# Designing a minibinder against a DUF4145 domain-containing protein

The target was a DUF4145 domain-containing protein from Alphaproteobacteria.

Target sequence: MTNAEQPEWQGPERHYTDPYRGRLPELERCMIRHRALEMILVLYHGEELKRSVVAAVEARLDWKRSMDNDPDAVPPEKNKVKHAFNYLVKEGVLTQEERAEMVALIERRNGIAHHLDQVTADLSTDAWVRGHLAFMPDRQRYDDEALVRLKAMRRLLEQRIIEKHFIGVINMRGLLFEATERALGDDLKRLERRIRKLVRKRIDAIGAVNAELSLKGTELVGVFDPRCTDNRYHSGCLTPRGIEICYRLFDMGKSAMAVAHIMEFSLVAARAREKQWRALGGNNRVSKNLLDIPLVRRRLRYEDML

Starting binder sequence: GLEEQLEEVQAEIEKYNDQLDAAIAQFFKTGDLPQFIEDYGAALEVKNFLDEIEEELEDEIDS

Predicted structure:
């Protein structure tokens, strides 16, 4: 039997690439929130664009009935948005291309809610959210230009309404939105600054952890290697020797992240051990001589004793 | 100590992060923008303050 078609095993990567293993890191949480806020603004701007288009046409038709004595200038009861866009193109306020862009942006709004409900649910708890982050670029790319384009289209419409002498309509909802948009826009800017800071911190933390991984020149080499099988029971739990070696890593000033990587356990476990180490006095604790800690299992095999 | 203060601030930040995320999730269920603005805005003011305190504490620890 041959296994020549199986890929050659390269062993676990020694180079650390993820300083925040475990909980959803704040960086990913901030990125998801930034996207969610942009989508909320896209939904709102899309709705306001629809209202603006309909209101401009209804006001124009109303003016034609009263000032031009045109009793047939009556807005439709159904499909008001479609009629309004078509009317604006007919009247030369918008080009066909501009109408198509506005309609496409509005229709993108309609699909957003299904994705955001999944992305924003329970951000505080789970690998499920991390799984979505890992696959989102490959499946349905987030349109990070939708909000900017939608704002530009609304500004264009406002300009064309003035240029073509359509009656502008002011409503209290527009005034409330201006304050809200400013507040959310400020939060988006804060999130962007926070995200840049968190990216820098992640790069620095990964570099710091990788610098910490060498044990050359320390006591934890050879028979005291942290990865030695004598440091764990068959269950995977640390033996008393494994616990002391873990504390020795903290004595050297290794971070919980570096200890997790060196000892090959979770960050949660490493932080629990760090708390225990601090509770014992940290560097001032009563440490055990590694040679005095009995080997509890593998070293009892006859062949290992030879 | 400064590290204990930082841990306390970070725990409070996590609480408000959860409230911000809950307000977003509720908006996508209901579409109630005025309610979202009220809930999100209230939690956001506190979180922004806590973020500033966290940054100051991190800077003091690093100095």
């Amino acid at each position: 039997m041959t296994n020549a078609e199986q890929p050659e095993w390269q062993g676990p990567e020694r180079h650390y690439t993820d300083p925040y293993r475990g909980r959803l890191p704040e960086l990913e949480r901030c990125m998801i929130r930034h996207r969610a806020l942009e989508m909320i603004l896209v939904l709102y701007h899309g709705e306001e664009l629809k209202r603006s288009v309909v209101a401009a046409v209804e006001a124009r038709l109303d003016w034609k009935r009263s000032m031009d004595n045109d009793p047939d200038a009556v807005p439709p009861e159904k499909n008001k948005v479609k009629h309004a866009f078509n009317y604006l193109v007919k009247e030369g306020v918008l080009t066909q291309e501009e109408r198509a862009e506005m309609v496409a942006l509005i229709e993108r709004r309609n699909g957003i809610a299904h994705h955001l409900d999944q992305v924003t649910a329970d951000l505080s708890t789970d690998a499920w959210v991390r799984g979505h982050l890992a696959f989102m670029p490959d499946r349905q790319r987030y349109d990070d230009e939708a909000l900017v384009r939608l704002k530009a289209m609304r500004r264009l419409l406002e300009q064309r309404i003035i240029e073509k002498h359509f009656i502008g309509v002011i409503n209290m909802r527009g005034l409330l939105f201006e304050a809200t948009e400013r507040a959310l826009g400020d939060d988006l800017k804060r999130l962007e600054r926070r995200i840049r800071k968190l990216v820098r911190k992640r790069i620095d933390a990964i570099g710091a952890v990788n610098a910490e991984l060498s044990l050359k020149g320390t006591e934890l080499v050879g028979v005291f290697d942290p990865r030695c099988t004598d440091n764990r029971y068959h269950s995977g739990c640390l033996t008393p020797r494994g616990i002391e070696i873990c504390y020795r890593l903290f004595d050297m000033g290794k971070s919980a992240m570096a200890v997790a990587h060196i000892m090959e356990f979770s960050l949660v476990a490493a932080r629990a051990r760090e708390k225990q180490w601090r509770a014992l006095g940290g560097n001032n604790r009563v440490s055990k001589n590694l040679l005095d800690i009995p080997l509890v299992r593998r070293r009892l095999r006859y062949e290992d004793m030879l | 100590g400064l590290e204990e203060q930082l841990e306390e601030v970070q725990a409070e930040i996590e609480k408000y992060n959860d409230q911000l995320d809950a307000a977003i999730a509720q908006f996508f269920k209901t579409g109630d923008l005025p309610q979202f603005i009220e809930d999100y805005g209230a939690a956001l003011e506190v979180k922004n303050f806590l973020d500033e305190i966290e940054e100051e504490l991190e800077d003091e620890i690093d100095s």

All structures and outcomes described here were computed, so they are predictions and not measurements of binding.

## Round 1: Glu14→Asp

Under Glu14→Asp, the predicted affinity of the binder moved downward. In the starting design, Glu14 on the binder's first helix formed salt bridges with the target's Arg23 and Arg29. Aspartate keeps the negative charge but is shorter by one methylene group, so it may have reached these arginines less easily. That explanation is tentative, because the variant could not be placed on the target with confidence. The starting design remained the parent.

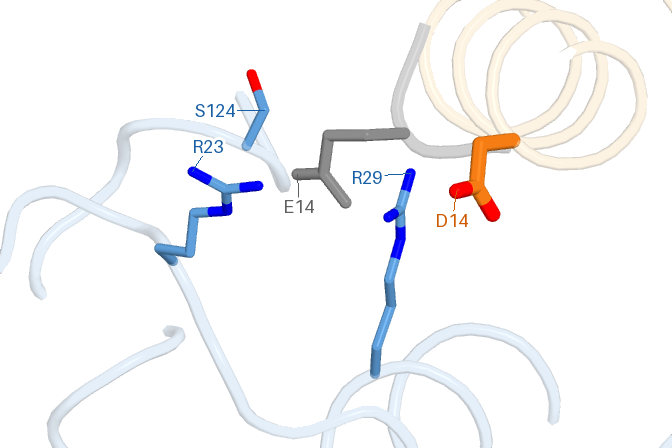
Glu14→Asp is shown near the target's Arg23, Arg29 and Ser124, with the old side chain in gray, the new one in orange and target residues in blue. Dashes in these pictures mark polar contacts in a single prediction; some don't hold up in repeat predictions, and the text doesn't count them.

## Round 2: Ala25→Arg

Edited by Ala25→Arg, the binder was expected to bind the target less strongly. Ala25, also on the first helix, had no consistent contact with the target, and the arginine variant yielded no reliable binding arrangement. A long, positive side chain might be unwelcome on a helix that faces several target arginines, but there were no dependable contacts to establish a cause. The substitution was dropped.

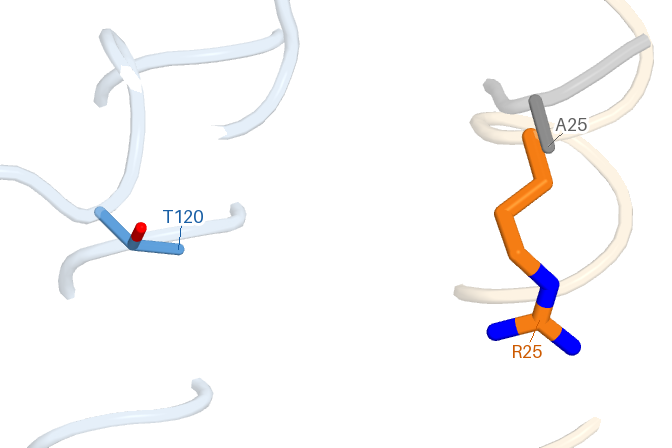
Ala25→Arg is shown with the target's Thr120.

## Round 3: Glu14→Asp/Leu33→Phe/Glu52→Asp

Placed together in the parent, Glu14→Asp/Leu33→Phe/Glu52→Asp seemed favorable to predicted binding. On the binder's second helix, Leu33 had rested against the target's Tyr44. The broader phenylalanine ring kept that contact and also reached the target's Ile40 and Phe177, a nonpolar and partly aromatic setting that suits it. Further along the helix, Glu52 had lacked a regular partner, whereas Asp52 formed a salt bridge with the target's Arg190. Asp14 gave up the glutamate's salt bridges and only grazed the target's Arg29.

Since Glu14→Asp had been unfavorable alone, the benefit plausibly came from one or both of the other substitutions, although neither was tested separately. All three were carried forward in the new parent.

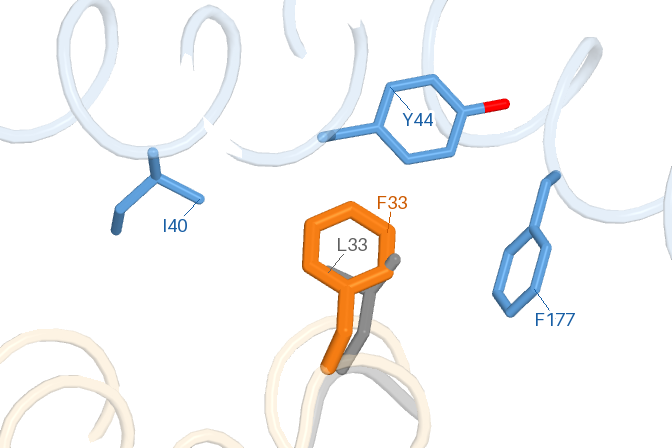
Leu33→Phe is shown with the target's Ile40, Tyr44 and Phe177.

## Round 4: Ile37→Phe

With Ile37→Phe, the computed affinity rose. Ile37, one turn beyond Phe33 on the binder's second helix, had lain against the target's Thr180 and Leu184. Phenylalanine retained both and extended to the target's Tyr44 and Phe177, while the binder's Phe33 gained a contact with the target's Leu43. The larger ring probably covered more of this hydrophobic surface than the branched isoleucine could. This variant became the parent.

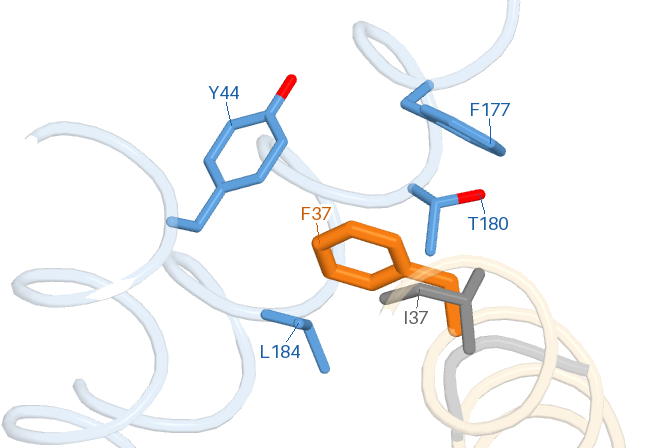
Ile37→Phe is shown with the target's Tyr44, Phe177, Thr180 and Leu184.

## Round 5: Gly41→Phe

A binder carrying Gly41→Phe was predicted to bind more strongly. Gly41, another turn along the second helix, had no side chain to offer and made no lasting contact. The new ring settled against the target's Thr180, Ala183 and Leu184. It likely filled vacant space, and replacing a flexible glycine may also have steadied the helix. The binder's Pro34 and Phe37 both lost contact with the target's Phe177, but the overall change was favorable and Phe41 was kept.

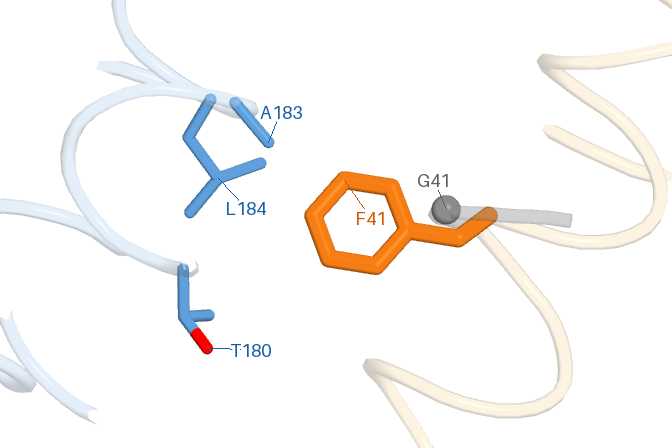
Gly41→Phe is shown with the target's Thr180, Ala183 and Leu184.

## Round 6: Asp18→Glu

In the model, Asp18→Glu appeared unfavorable to binding. Asp18 on the binder's first helix had formed a salt bridge with the target's Arg29, whereas the longer glutamate found no stable partner. Other contacts went too: the backbone hydrogen bond from binder Asn17 to target Arg29, and the packing of binder Ile24 on target Arg33 and of binder Phe41 on target Thr180.

The binder's Asn48 gained a backbone hydrogen bond to the target's Arg190, and its Glu55 a salt bridge with the target's Lys197, but these apparently did not compensate. The result suggested that the position of this charge mattered as well as its sign. The parent kept Asp18.

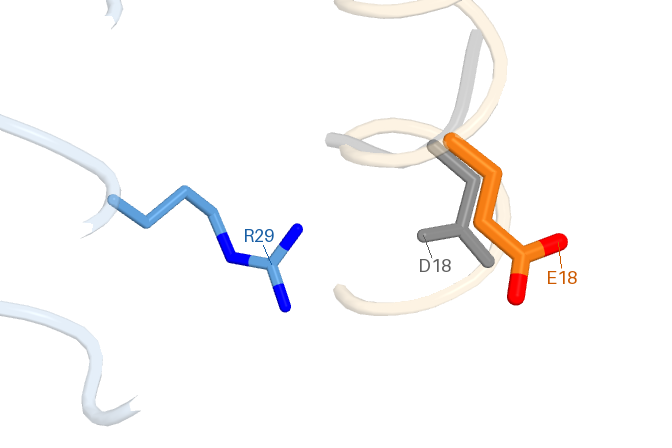
Asp18→Glu is shown with the target's Arg29.

## Round 7: Asn17→Ser

Under Asn17→Ser, the predicted affinity hardly moved. Asn17 on the binder's first helix had made backbone hydrogen bonds with the target's Arg29 and Arg33, and a further hydrogen bond to Arg33. The shorter serine only brushed these residues, while the binder's Asn48 gained a backbone hydrogen bond to the target's Arg190. Either that gain offset the loss, or the asparagine's bonds contributed little, as can happen when water competes for polar groups. The parent was unchanged.

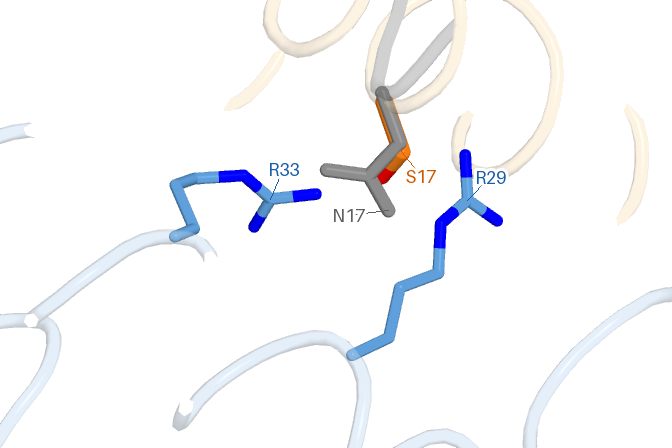
Asn17→Ser is shown with the target's Arg29 and Arg33.

## Round 8: Glu55→Asp

Once edited by Glu55→Asp, the binder was expected to hold the target less strongly. Glu55, toward the end of the second helix, had no persistent contact. Aspartate formed a salt bridge with the target's Lys197, while the binder's Asn17 lost its backbone hydrogen bond to the target's Arg29. These changes did not clearly explain the decline, though they showed that an added salt bridge need not improve a prediction. The substitution was not retained.

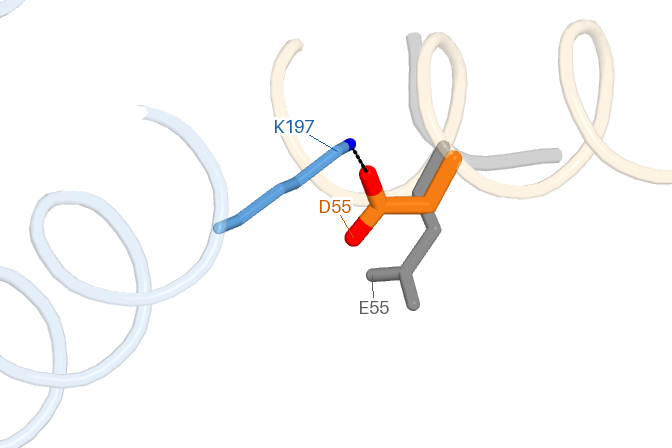
Glu55→Asp is shown with the target's Lys197.

## Round 9: Phe33→Tyr

Introducing Phe33→Tyr into the parent seemed detrimental to computed binding. The binder's Phe33 had been nestled against the target's Leu43 and Tyr44. Tyrosine still touched Tyr44 and formed a hydrogen bond to its backbone, but lost the contact with Leu43. Accommodating the hydroxyl group may have drawn the ring away from its nonpolar seat, at a cost the hydrogen bond did not repay. Phe33 stayed.

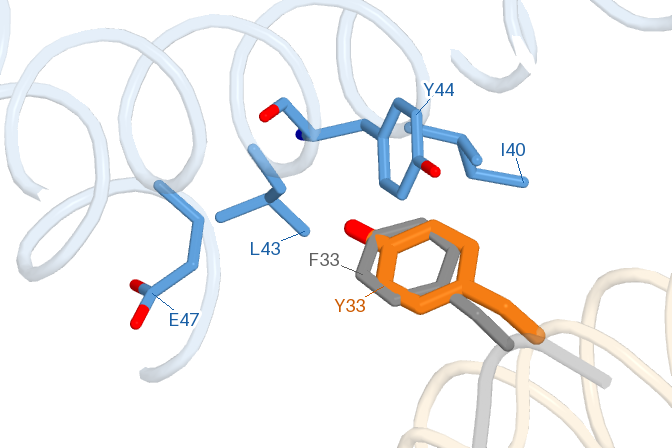
Phe33→Tyr is shown with the target's Ile40, Leu43, Tyr44 and Glu47.

## Round 10: Pro34→Asp

Under Pro34→Asp, the modelled affinity moved upward. Neither the parent's proline nor the new aspartate made sustained contact with the target, so the interface did not account for the gain. Position 34 lies near the start of the binder's second helix, where a negative side chain can interact favorably with the helix dipole. An effect on the binder's own structure was therefore one possibility. This variant became the parent.

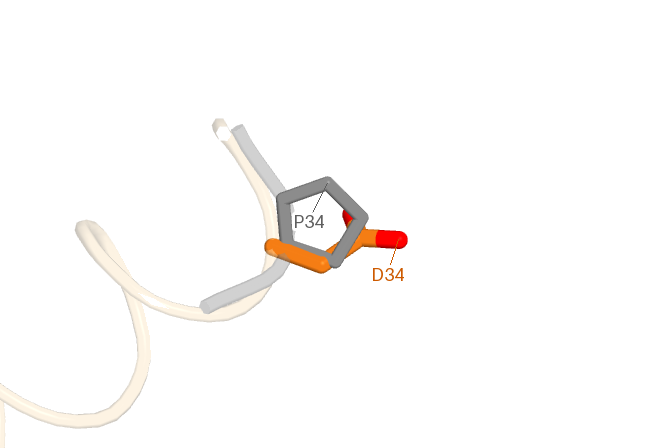
Pro34→Asp is shown with no target residue close enough to be drawn.

## Round 11: Phe36→Ala

With the substitution Phe36→Ala, the binder was predicted to bind far less strongly. Phe36 on the second helix had pressed against the target's Ile40, and alanine made no regular contact. The losses spread to neighbors: binder Ile24 separated from the target's Leu37 and Ile40, and binder Phe33 from the target's Leu43. This pattern suggested that the ring supported a hydrophobic cluster spanning both binder helices.

New contacts arose from binder Asn17 to target Arg29 and from binder Tyr40 to target Arg33, along with a salt bridge between binder Lys47 and target Glu26. They did not rescue the design, and Phe36 was retained.

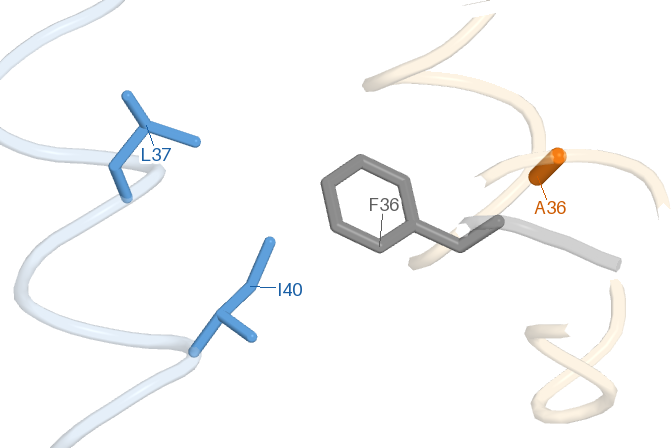
Phe36→Ala is shown with the target's Leu37 and Ile40.

## Round 12: Asn17→Ser

Placed in the parent that now carried Asp34, Asn17→Ser seemed inconsequential for predicted binding. Serine again gave up the hydrogen bonds to the target's Arg29 and Arg33 and barely reached either residue. This time the accompanying gain was a contact between binder Phe33 and target Glu47. A similar outcome in both backgrounds supported the inference that Asn17's hydrogen bonds were dispensable. With no advantage to serine, the parent stood.

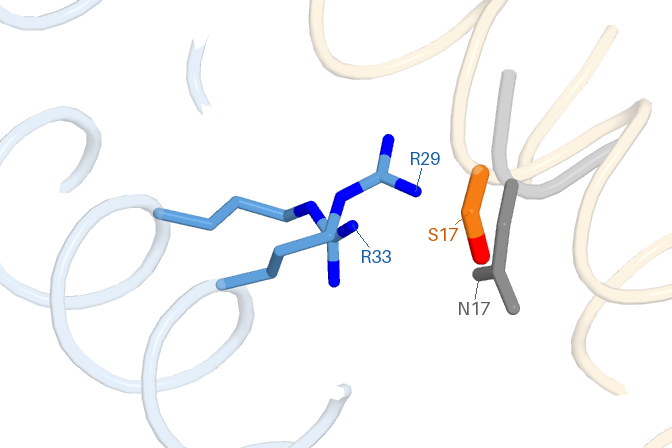
Asn17→Ser is shown in the Asp34 background with the target's Arg29 and Arg33.

## Round 13: Glu55→Asp

Under Glu55→Asp in the present parent, the computed affinity stayed about level. As in round 8, aspartate formed a salt bridge with the target's Lys197 that glutamate had not made. Here the binder's Asn17 kept its bonds, and its Phe33 gained a contact with the target's Glu47. The new bridge thus brought no net benefit in either background, perhaps because the binder's Glu58 already paired with that lysine. Glu55 remained.

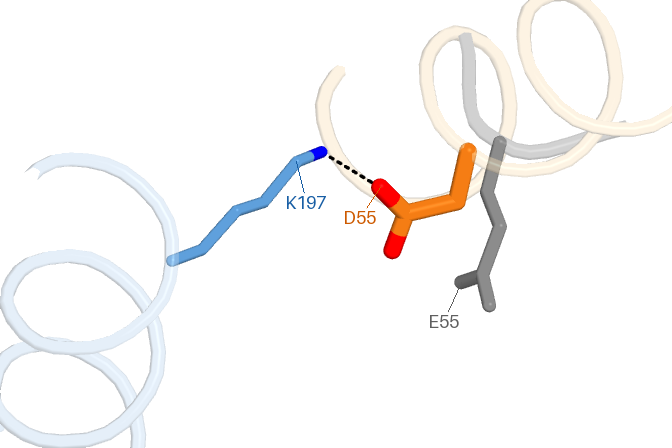
Glu55→Asp is shown in the Asp34 background with the target's Lys197.

## Round 14: Phe41→Trp

Edited by Phe41→Trp, the binder was expected to bind the target much less strongly. Phe41 had sat against the target's Thr180, Ala183 and Leu184, while tryptophan kept the latter two and lost Thr180. Its fused rings were probably too bulky or poorly shaped for the site, although the lost contact alone hardly explained so large a drop. Together with round 5, this suggested a space that glycine left empty and phenylalanine fitted well. The substitution was discarded.

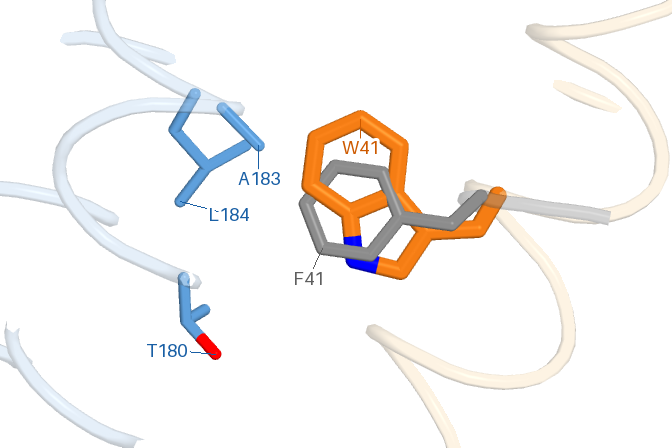
Phe41→Trp is shown with the target's Thr180, Ala183 and Leu184.

## The final design

The best design was the one from round 10, carrying Glu14→Asp/Leu33→Phe/Pro34→Asp/Ile37→Phe/Gly41→Phe/Glu52→Asp. It was predicted to bind far better than the starting design, and its interface was modelled with confidence.

Final binder sequence: GLEEQLEEVQAEIDKYNDQLDAAIAQFFKTGDFDQFFEDYFAALEVKNFLDDIEEELEDEIDS

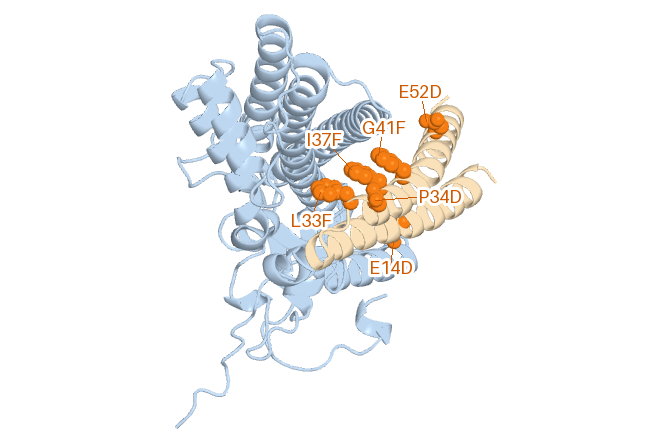
The final complex is shown with the target in pale blue, the binder in pale orange and the side chains that differ from the start as orange spheres.

## What this target wants from a binder

The predictions favored a hydrophobic center rich in phenylalanine. Binder Phe33 and Phe36 covered the target's Ile40, Leu43 and Tyr44, while binder Phe37 and Phe41 extended the packing over the target's Thr180, Ala183 and Leu184. The binder's Ile24, Phe27, Phe28 and Tyr40 completed this surface, with Tyr40 also hydrogen-bonding to the target's Asp187, though these positions were never varied.

Acidic side chains flanked that center. In the final model, binder Asp14 and Asp18 paired with the target's Arg23 and Arg29, and binder Asp21 with the target's Arg29 and Arg33. At the other end, binder Asp52 and Glu58 met the target's Arg190 and Lys197. Aspartate was preferred to glutamate at binder position 18, but was never shown to be better by itself at 14 or 52. Away from the contacts, aspartate was favored over proline at 34, and position 17 tolerated either asparagine or serine.

Above all, the predictions argued against shrinking the binder's Phe36 to alanine or enlarging its Phe41 to tryptophan. They also disfavored tyrosine at 33 and arginine at 25, and gave no reward for an extra salt bridge from 55.